# Substitutions in a minibinder against a DUF123 domain-containing protein

The target was a DUF123 domain-containing protein from the Chlorobium/Pelodictyon group, possibly represented here by a single domain.

Target sequence: MSELQCTILGEGCRMGTYILFIRLKAPLLIPFGRFMGGRPVEAPEGDYVYVGSALGERASGSPLALRLLRHASRSGKKPAHPIRRLMLREFQAAGLTSGPSARHPLKHLRWHVDYLLERREAELFRVIAIRSPLRLEDALSVVLNTHPAAEALAPRLGAQDRKQGAHLLRLYDTAAVMADMENAALHLTGN

Starting minibinder, 64 residues: MNLNPTREELVGLTYIEQVDIQLTLNPLATATKYDDSDEGKDIRASHKFVEKNIYEIRAELGKQ

Predicted complex (target, then binder):
Amino acid sequence: MSELQCTILGEGCRMGTYILFIRLKAPLLIPFGRFMGGRPVEAPEGDYVYVGSALGERASGSPLALRLLRHASRSGKKPAHPIRRLMLREFQAAGLTSGPSARHPLKHLRWHVDYLLERREAELFRVIAIRSPLRLEDALSVVLNTHPAAEALAPRLGAQDRKQGAHLLRLYDTAAVMADMENAALHLTGN
Amino acid sequence: MNLNPTREELVGLTYIEQVDIQLTLNPLATATKYDDSDEGKDIRASHKFVEKNIYEIRAELGKQ
């Protein structure tokens, strides 16, 4: 099971799409930055999924690894998520990083999922990293938003654009969603 | 697998079957993004149609 915490799919680049699985151990009211004008969103105890992309910001760098290691960190001097150490090891082994780094960069909250992951009650417990120059986020969002065991906390929560669907969703059958998302990612990268 | 289904054909499919069509069309639509042939246009149109209709069908059934 620990080998399944950090799954790296695809090949041939250091950019792509990613899926985060997050466990919330207590109910929270979370303002997601400016989402809904700063109005807090009720987040019940349970499991959550987030899909995002790290494409093209710096094509020569390690955008996927850096983004994911940032998600596994908290701001200031707060301890990182336990999975971060495993992610560092696996990303180095897979060549997703251009070299080792012992330093944790300071985190500033940017994406909606940052506001959830910042909370001490939240734990990032699995990551699927998908190496591809293609934008797969929207296709995976369709899978999540139409999945019978997933439900958005609010419309379009976690989305960047005015496209359909949320990118941060609550799960009612974590194992099923994890399997279906991994299978969807394999489908999208097998072509 | 029918990559150009009607809405009625989609309604008759399971969730997994609907998603399999959408996931098959997605890389084809990407690969034909700048393809001005009738074939390329049909692939991108089917991808948009299938995605839109799966959302609507699942919303009408209510998520479970």

The site was largely helical. One stretch of the target supplied Ala139, Val142, Val143, Asn145 and Thr146, followed by a loop bearing His147, Pro148 and Ala150, while another supplied Ala184, His187 and Leu188. The binder faced this surface with its second and third helices.

All structures and outcomes came from computation, and none from experiment. Each step was built on, and compared with, the best design up to that point, called the current lead.

## Step 1: Gln64Trp

Per the model, Gln64Trp probably lowered affinity for the target. Gln64, in the loop ending the binder, only grazed the target's Pro148. The tryptophan variant could not be placed reliably, so its contacts offered no explanation. The starting design remained the current lead.

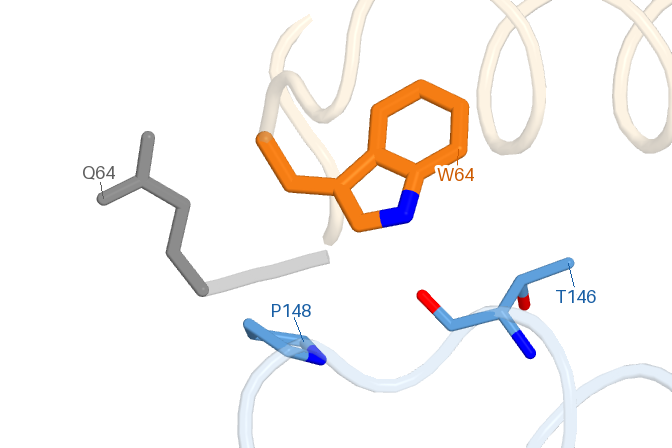
Gln64Trp laid onto the earlier design's pose, with the old side chain in gray, the new one in orange and the target's Thr146 and Pro148 in blue. Only one of the repeated predictions is pictured each time, with dashes for its possible hydrogen bonds; only those that persist from model to model count as bonds in the text.

## Step 2: Asn26Phe

As I read the prediction, Asn26Phe was a gain for binding. On the binder's second helix, asparagine had rested against the target's Ala139. Phenylalanine kept that contact and extended to Leu136, suggesting that a longer side chain covered this nonpolar patch better. The substitution was carried forward.

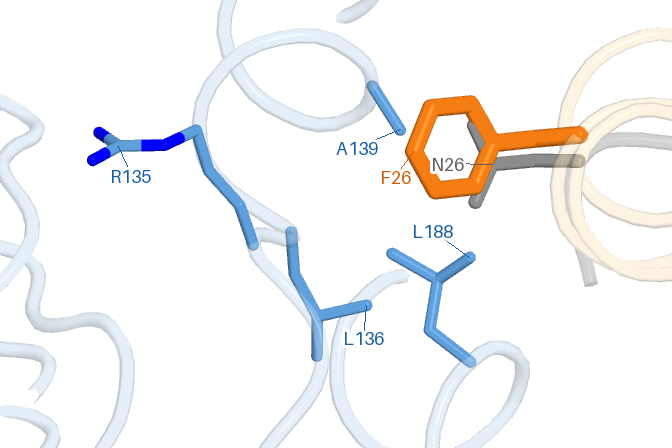
Asn26Phe beside the target's Arg135, Leu136, Ala139 and Leu188.

## Step 3: Tyr15Trp

With Tyr15Trp applied, binding was predicted to be enhanced. Tyr15, on the binder's second helix, had hydrogen-bonded to the backbone of the target's Val143 and lain against Thr146, His147 and Pro148. Tryptophan kept that packing, spread onto Val143 and Asp180, and hydrogen-bonded instead to Thr146, including its backbone. The larger ring plausibly covered more surface while still offering a hydrogen-bond donor. Trp15 joined the current lead.

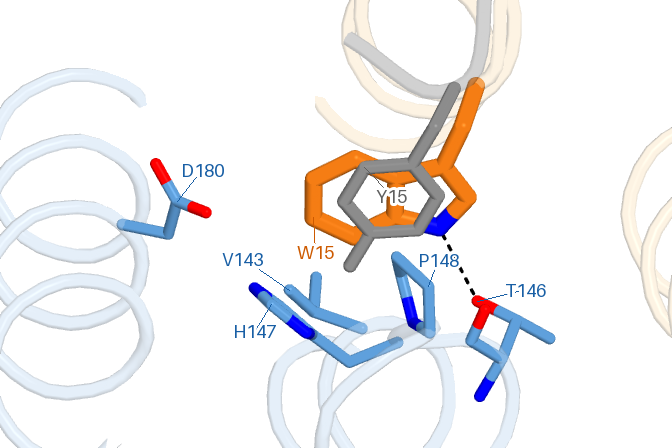
Tyr15Trp among the target's Val143, Thr146, His147, Pro148 and Asp180.

## Step 4: Val19Ile

Basically, Val19Ile pushed predicted binding neither up nor down. At this position on the second helix, both side chains touched the target's Val143, and isoleucine's extra carbon found no new partner. The current lead kept valine.

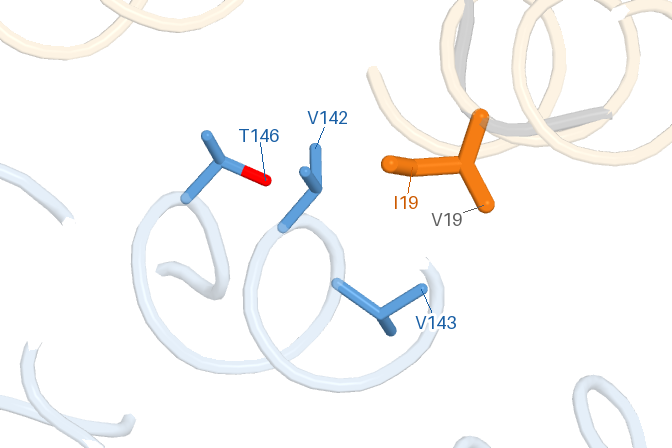
Val19Ile near the target's Val142, Val143 and Thr146.

## Step 5: Glu51Trp

When Glu51Trp was assessed, the modelled binder fell far short of the current lead. Glutamate, on the third helix, had leaned on the target's Val142, and tryptophan touched both Val142 and Gln164. Elsewhere, however, the binder's Val19 and Leu23 lost the target's Val143, and the binder's Tyr55 lost a contact it had by then formed with Thr146. Replacing a charged side chain with a bulky neutral one may have shifted how the helices sat. Glutamate stayed.

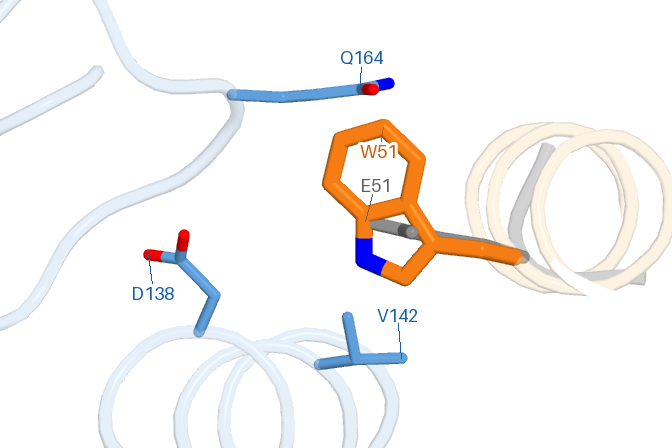
Glu51Trp with the target's Asp138, Val142 and Gln164.

## Step 6: Glu51Met

According to the model, Glu51Met probably lowered affinity sharply. Methionine touched the target's Val142 as glutamate had, but the binder's Tyr55 again parted from the target's Thr146. Since methionine is slim and flexible, bulk alone seemed an unlikely cause. Glutamate's charge or polarity may have mattered, although no salt bridge to the target was seen. The substitution was dropped.

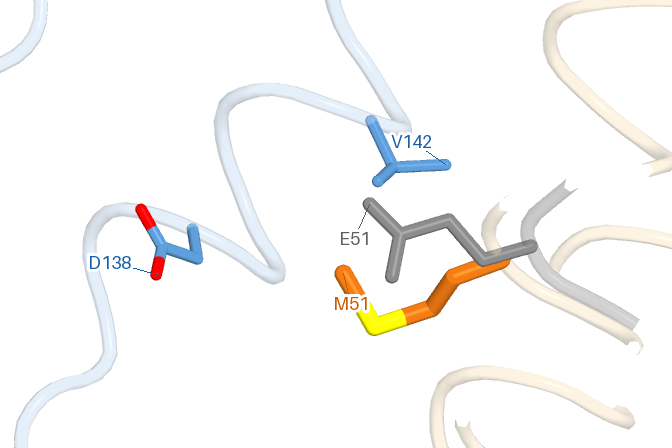
Glu51Met next to the target's Asp138 and Val142.

## Step 7: Leu23Asp and Pro27Val

With Leu23Asp and Pro27Val applied together, predicted binding was greatly reduced. On the binder's second helix, Leu23 had nestled among the target's Val143, Ala184, His187 and Leu188, whereas Pro27 only brushed Leu188. The variant had no dependable pose. Burying a carboxylate in a mostly nonpolar pocket is generally costly, which offered a plausible explanation, but neither substitution was tested alone. Both were discarded.

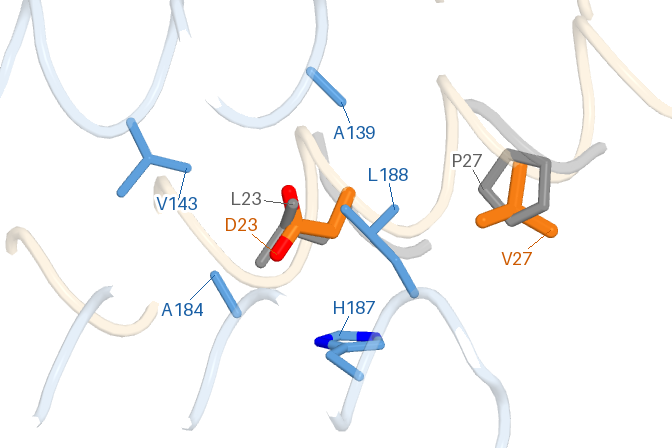
Leu23Asp and Pro27Val laid onto the earlier design's pose, with the target's Ala139, Val143, Ala184, His187 and Leu188.

## Step 8: Gly62Lys

In essence, Gly62Lys pushed computed binding upward. Glycine, late in the third helix, had made no lasting contact with the target. Lysine hydrogen-bonded to the backbone of the target's His147 and Ala150, probably because its long side chain could bring an amino group to exposed carbonyls in that loop. Lys62 was carried forward.

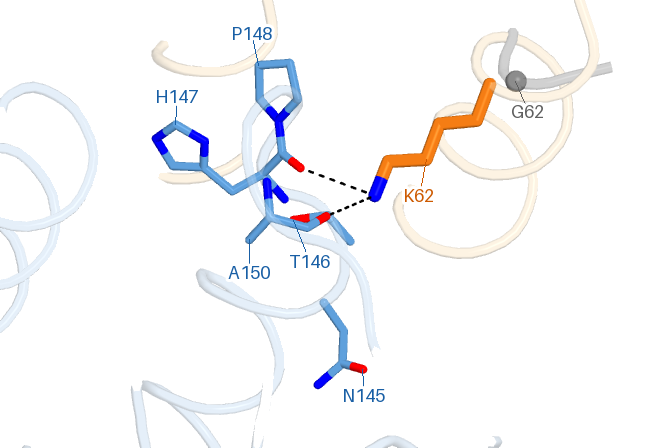
Gly62Lys alongside the target's Asn145, Thr146, His147, Pro148 and Ala150.

## Step 9: Tyr55Ala

On assessment, Tyr55Ala was predicted to underperform the current lead by a wide margin. From the third helix, tyrosine had covered the target's Val142, Asn145, Thr146 and Gln164. Alanine managed only a glancing touch on Thr146, so its methyl group was apparently too small to fill the space. The substitution was not kept.

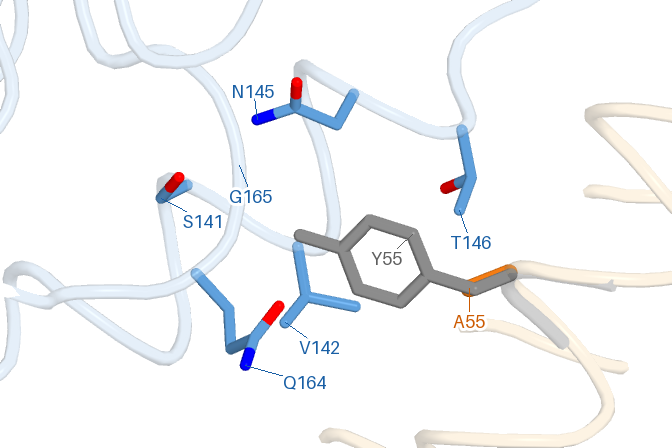
Tyr55Ala facing target residues that include Val142, Asn145, Thr146 and Gln164.

## Step 10: Tyr55Leu

Per the model, Tyr55Leu probably boosted affinity. Leucine retained tyrosine's contacts with the target's Val142 and Thr146 but gave up Asn145 and Gln164. Meanwhile, the binder's Gln22 gained a hydrogen bond to the backbone of the target's Ala139, and the binder's Ile54 reached Val142. Leucine seemed large enough to preserve the packing that alanine lost, yet compact enough to let its neighbors settle. It became part of the current lead.

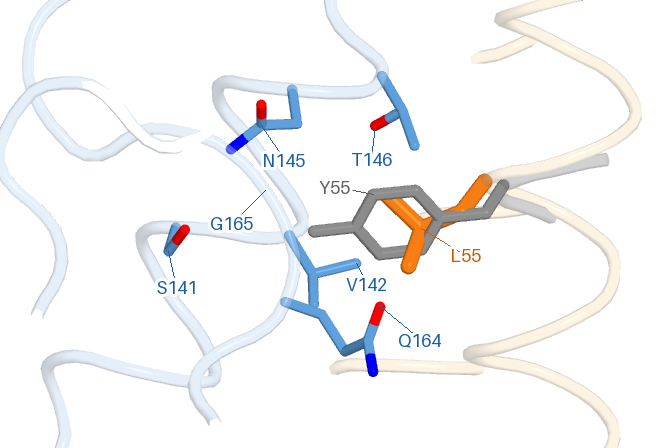
Tyr55Leu opposite target residues that include Val142, Asn145, Thr146 and Gln164.

## Step 11: Ile54Thr

The way I read the model, Ile54Thr was a loss for binding. Isoleucine, on the third helix, had spanned the target's Val142 and Thr146, while threonine reached only Thr146. Both are beta-branched, but threonine is smaller and more polar, which likely made it a poorer partner for valine. Isoleucine was retained.

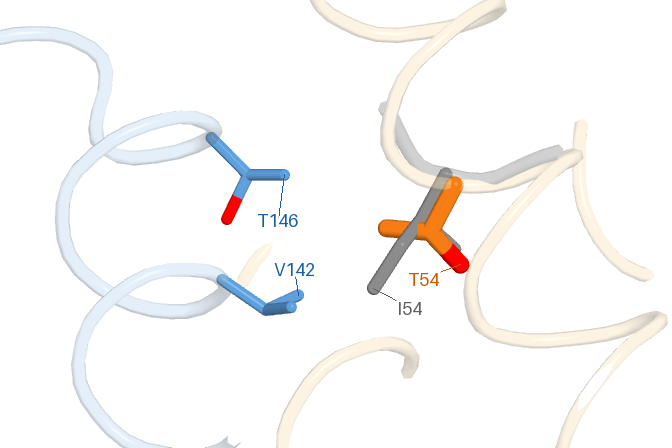
Ile54Thr with the target's Val142 and Thr146.

## Step 12: Asp20Ser

With Asp20Ser in place, binding was expected to be maintained. Aspartate, on the second helix, had only skimmed the target's His187, and serine made no consistent contact. There was apparently little to lose here in this design. The current lead kept Asp20.

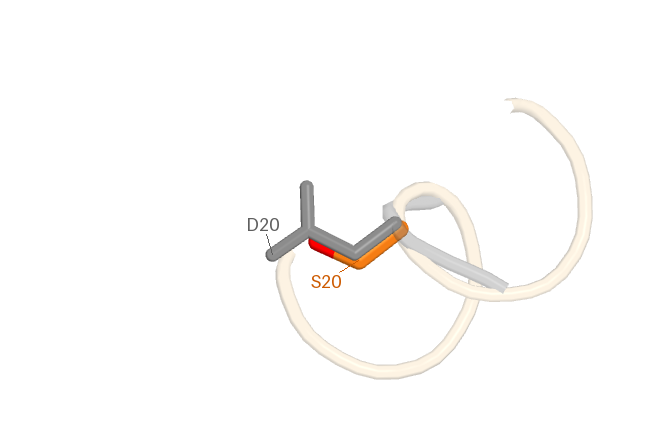
Asp20Ser, with no target residue close enough to be drawn.

## Step 13: Glu51Tyr

Put simply, Glu51Tyr pushed predicted binding steeply downward. Tyrosine still met the target's Val142, but the hydrogen bond from the binder's Gln22 to the target's Ala139 backbone disappeared. As with tryptophan and methionine, a neutral, more hydrophobic replacement preserved the local contact and cost something elsewhere. This suggested that glutamate helped position the binder, though the contacts did not show how. Glu51 remained.

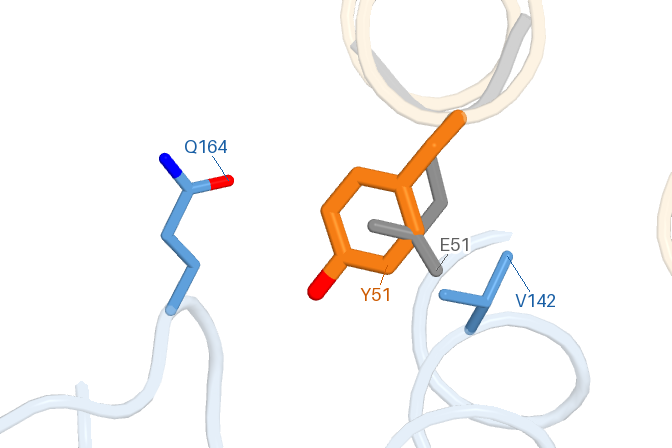
Glu51Tyr near the target's Val142 and Gln164.

## Step 14: Gln22Phe and Pro27Thr

Assessed together, Gln22Phe and Pro27Thr gave a binder predicted to outperform the current lead. Both lay on the second helix. Phenylalanine kept glutamine's contact with the target's Val142 and exchanged the backbone hydrogen bond at Ala139 for packing against that residue. Threonine, like proline, scarcely reached the target's Leu188, and the binder's Asp20 gained a hydrogen bond to His187.

The ring may have suited the nonpolar surface, and removing proline may have relaxed the helix, but their contributions could not be separated. Both substitutions were carried forward.

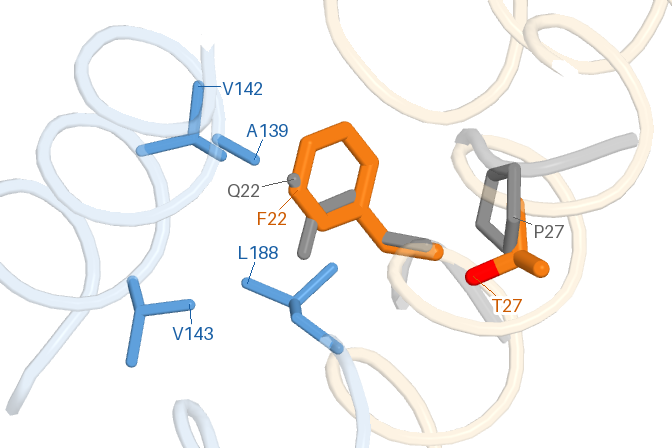
Gln22Phe and Pro27Thr with the target's Ala139, Val142, Val143 and Leu188.

## Step 15: Phe26Gln

By the model's estimate, Phe26Gln probably did not alter affinity. Phenylalanine by now touched the target's Leu136, Ala139 and Leu188. Glutamine held on to Ala139 and Leu188 but not Leu136, and the binder's Thr30 lost contact with the target's Leu134. Because glutamine is longer than the original asparagine, reach may have counted for more than aromatic character, although the two were tested in different backgrounds. Phe26 stayed.

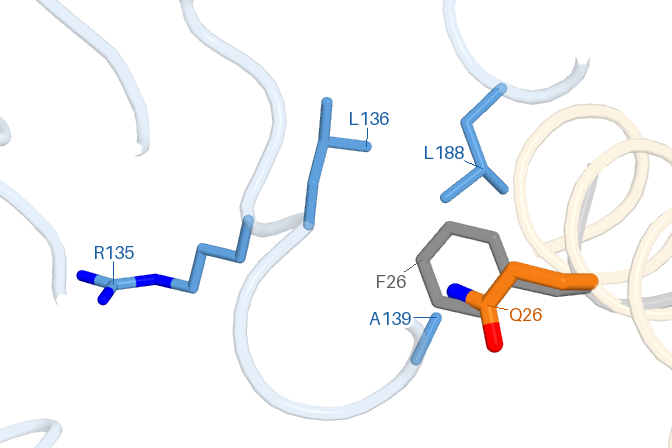
Phe26Gln beside the target's Arg135, Leu136, Ala139 and Leu188.

## The overall best design

The best design was that of step 14, carrying Tyr15Trp, Gln22Phe, Asn26Phe, Pro27Thr, Tyr55Leu and Gly62Lys. It ranked far above the starting design in predicted binding, and its interface was modelled with confidence.

Final sequence: MNLNPTREELVGLTWIEQVDIFLTLFTLATATKYDDSDEGKDIRASHKFVEKNILEIRAELKKQ

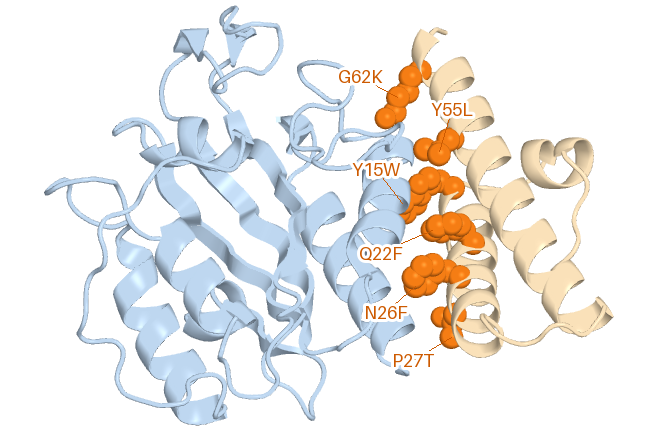
The whole final complex, with the target in pale blue, the binder in pale orange and the side chains that differ from the start as orange spheres.

## What this target wants from a binder

The predictions favored a mostly nonpolar face on the binder's second helix. Tryptophan at position 15 combined broad packing with hydrogen bonding to the target's Thr146, and leucine at 23 occupied the pocket between Val143 and Leu188. Position 26 did well with the reach of phenylalanine or glutamine, and 19 accepted valine or isoleucine. Phenylalanine at 22 and threonine at 27 were favored as a pair.

On the third helix, the predictions favored medium-sized aliphatic side chains, isoleucine at 54 and leucine at 55, over the target's Val142 and Thr146, with glutamate kept at 51. Lysine at 62 added hydrogen bonds to the target backbone at Asn145, His147 and Ala150. Back on the second helix, Asp20 and Thr24 hydrogen-bonded to the target's His187, though the value of those bonds was not isolated.

The changes to avoid, as modelled, were hydrophobic replacements for the binder's Glu51, shrinking position 55 to alanine or 54 to threonine, tryptophan at 64, and aspartate at 23 combined with valine at 27.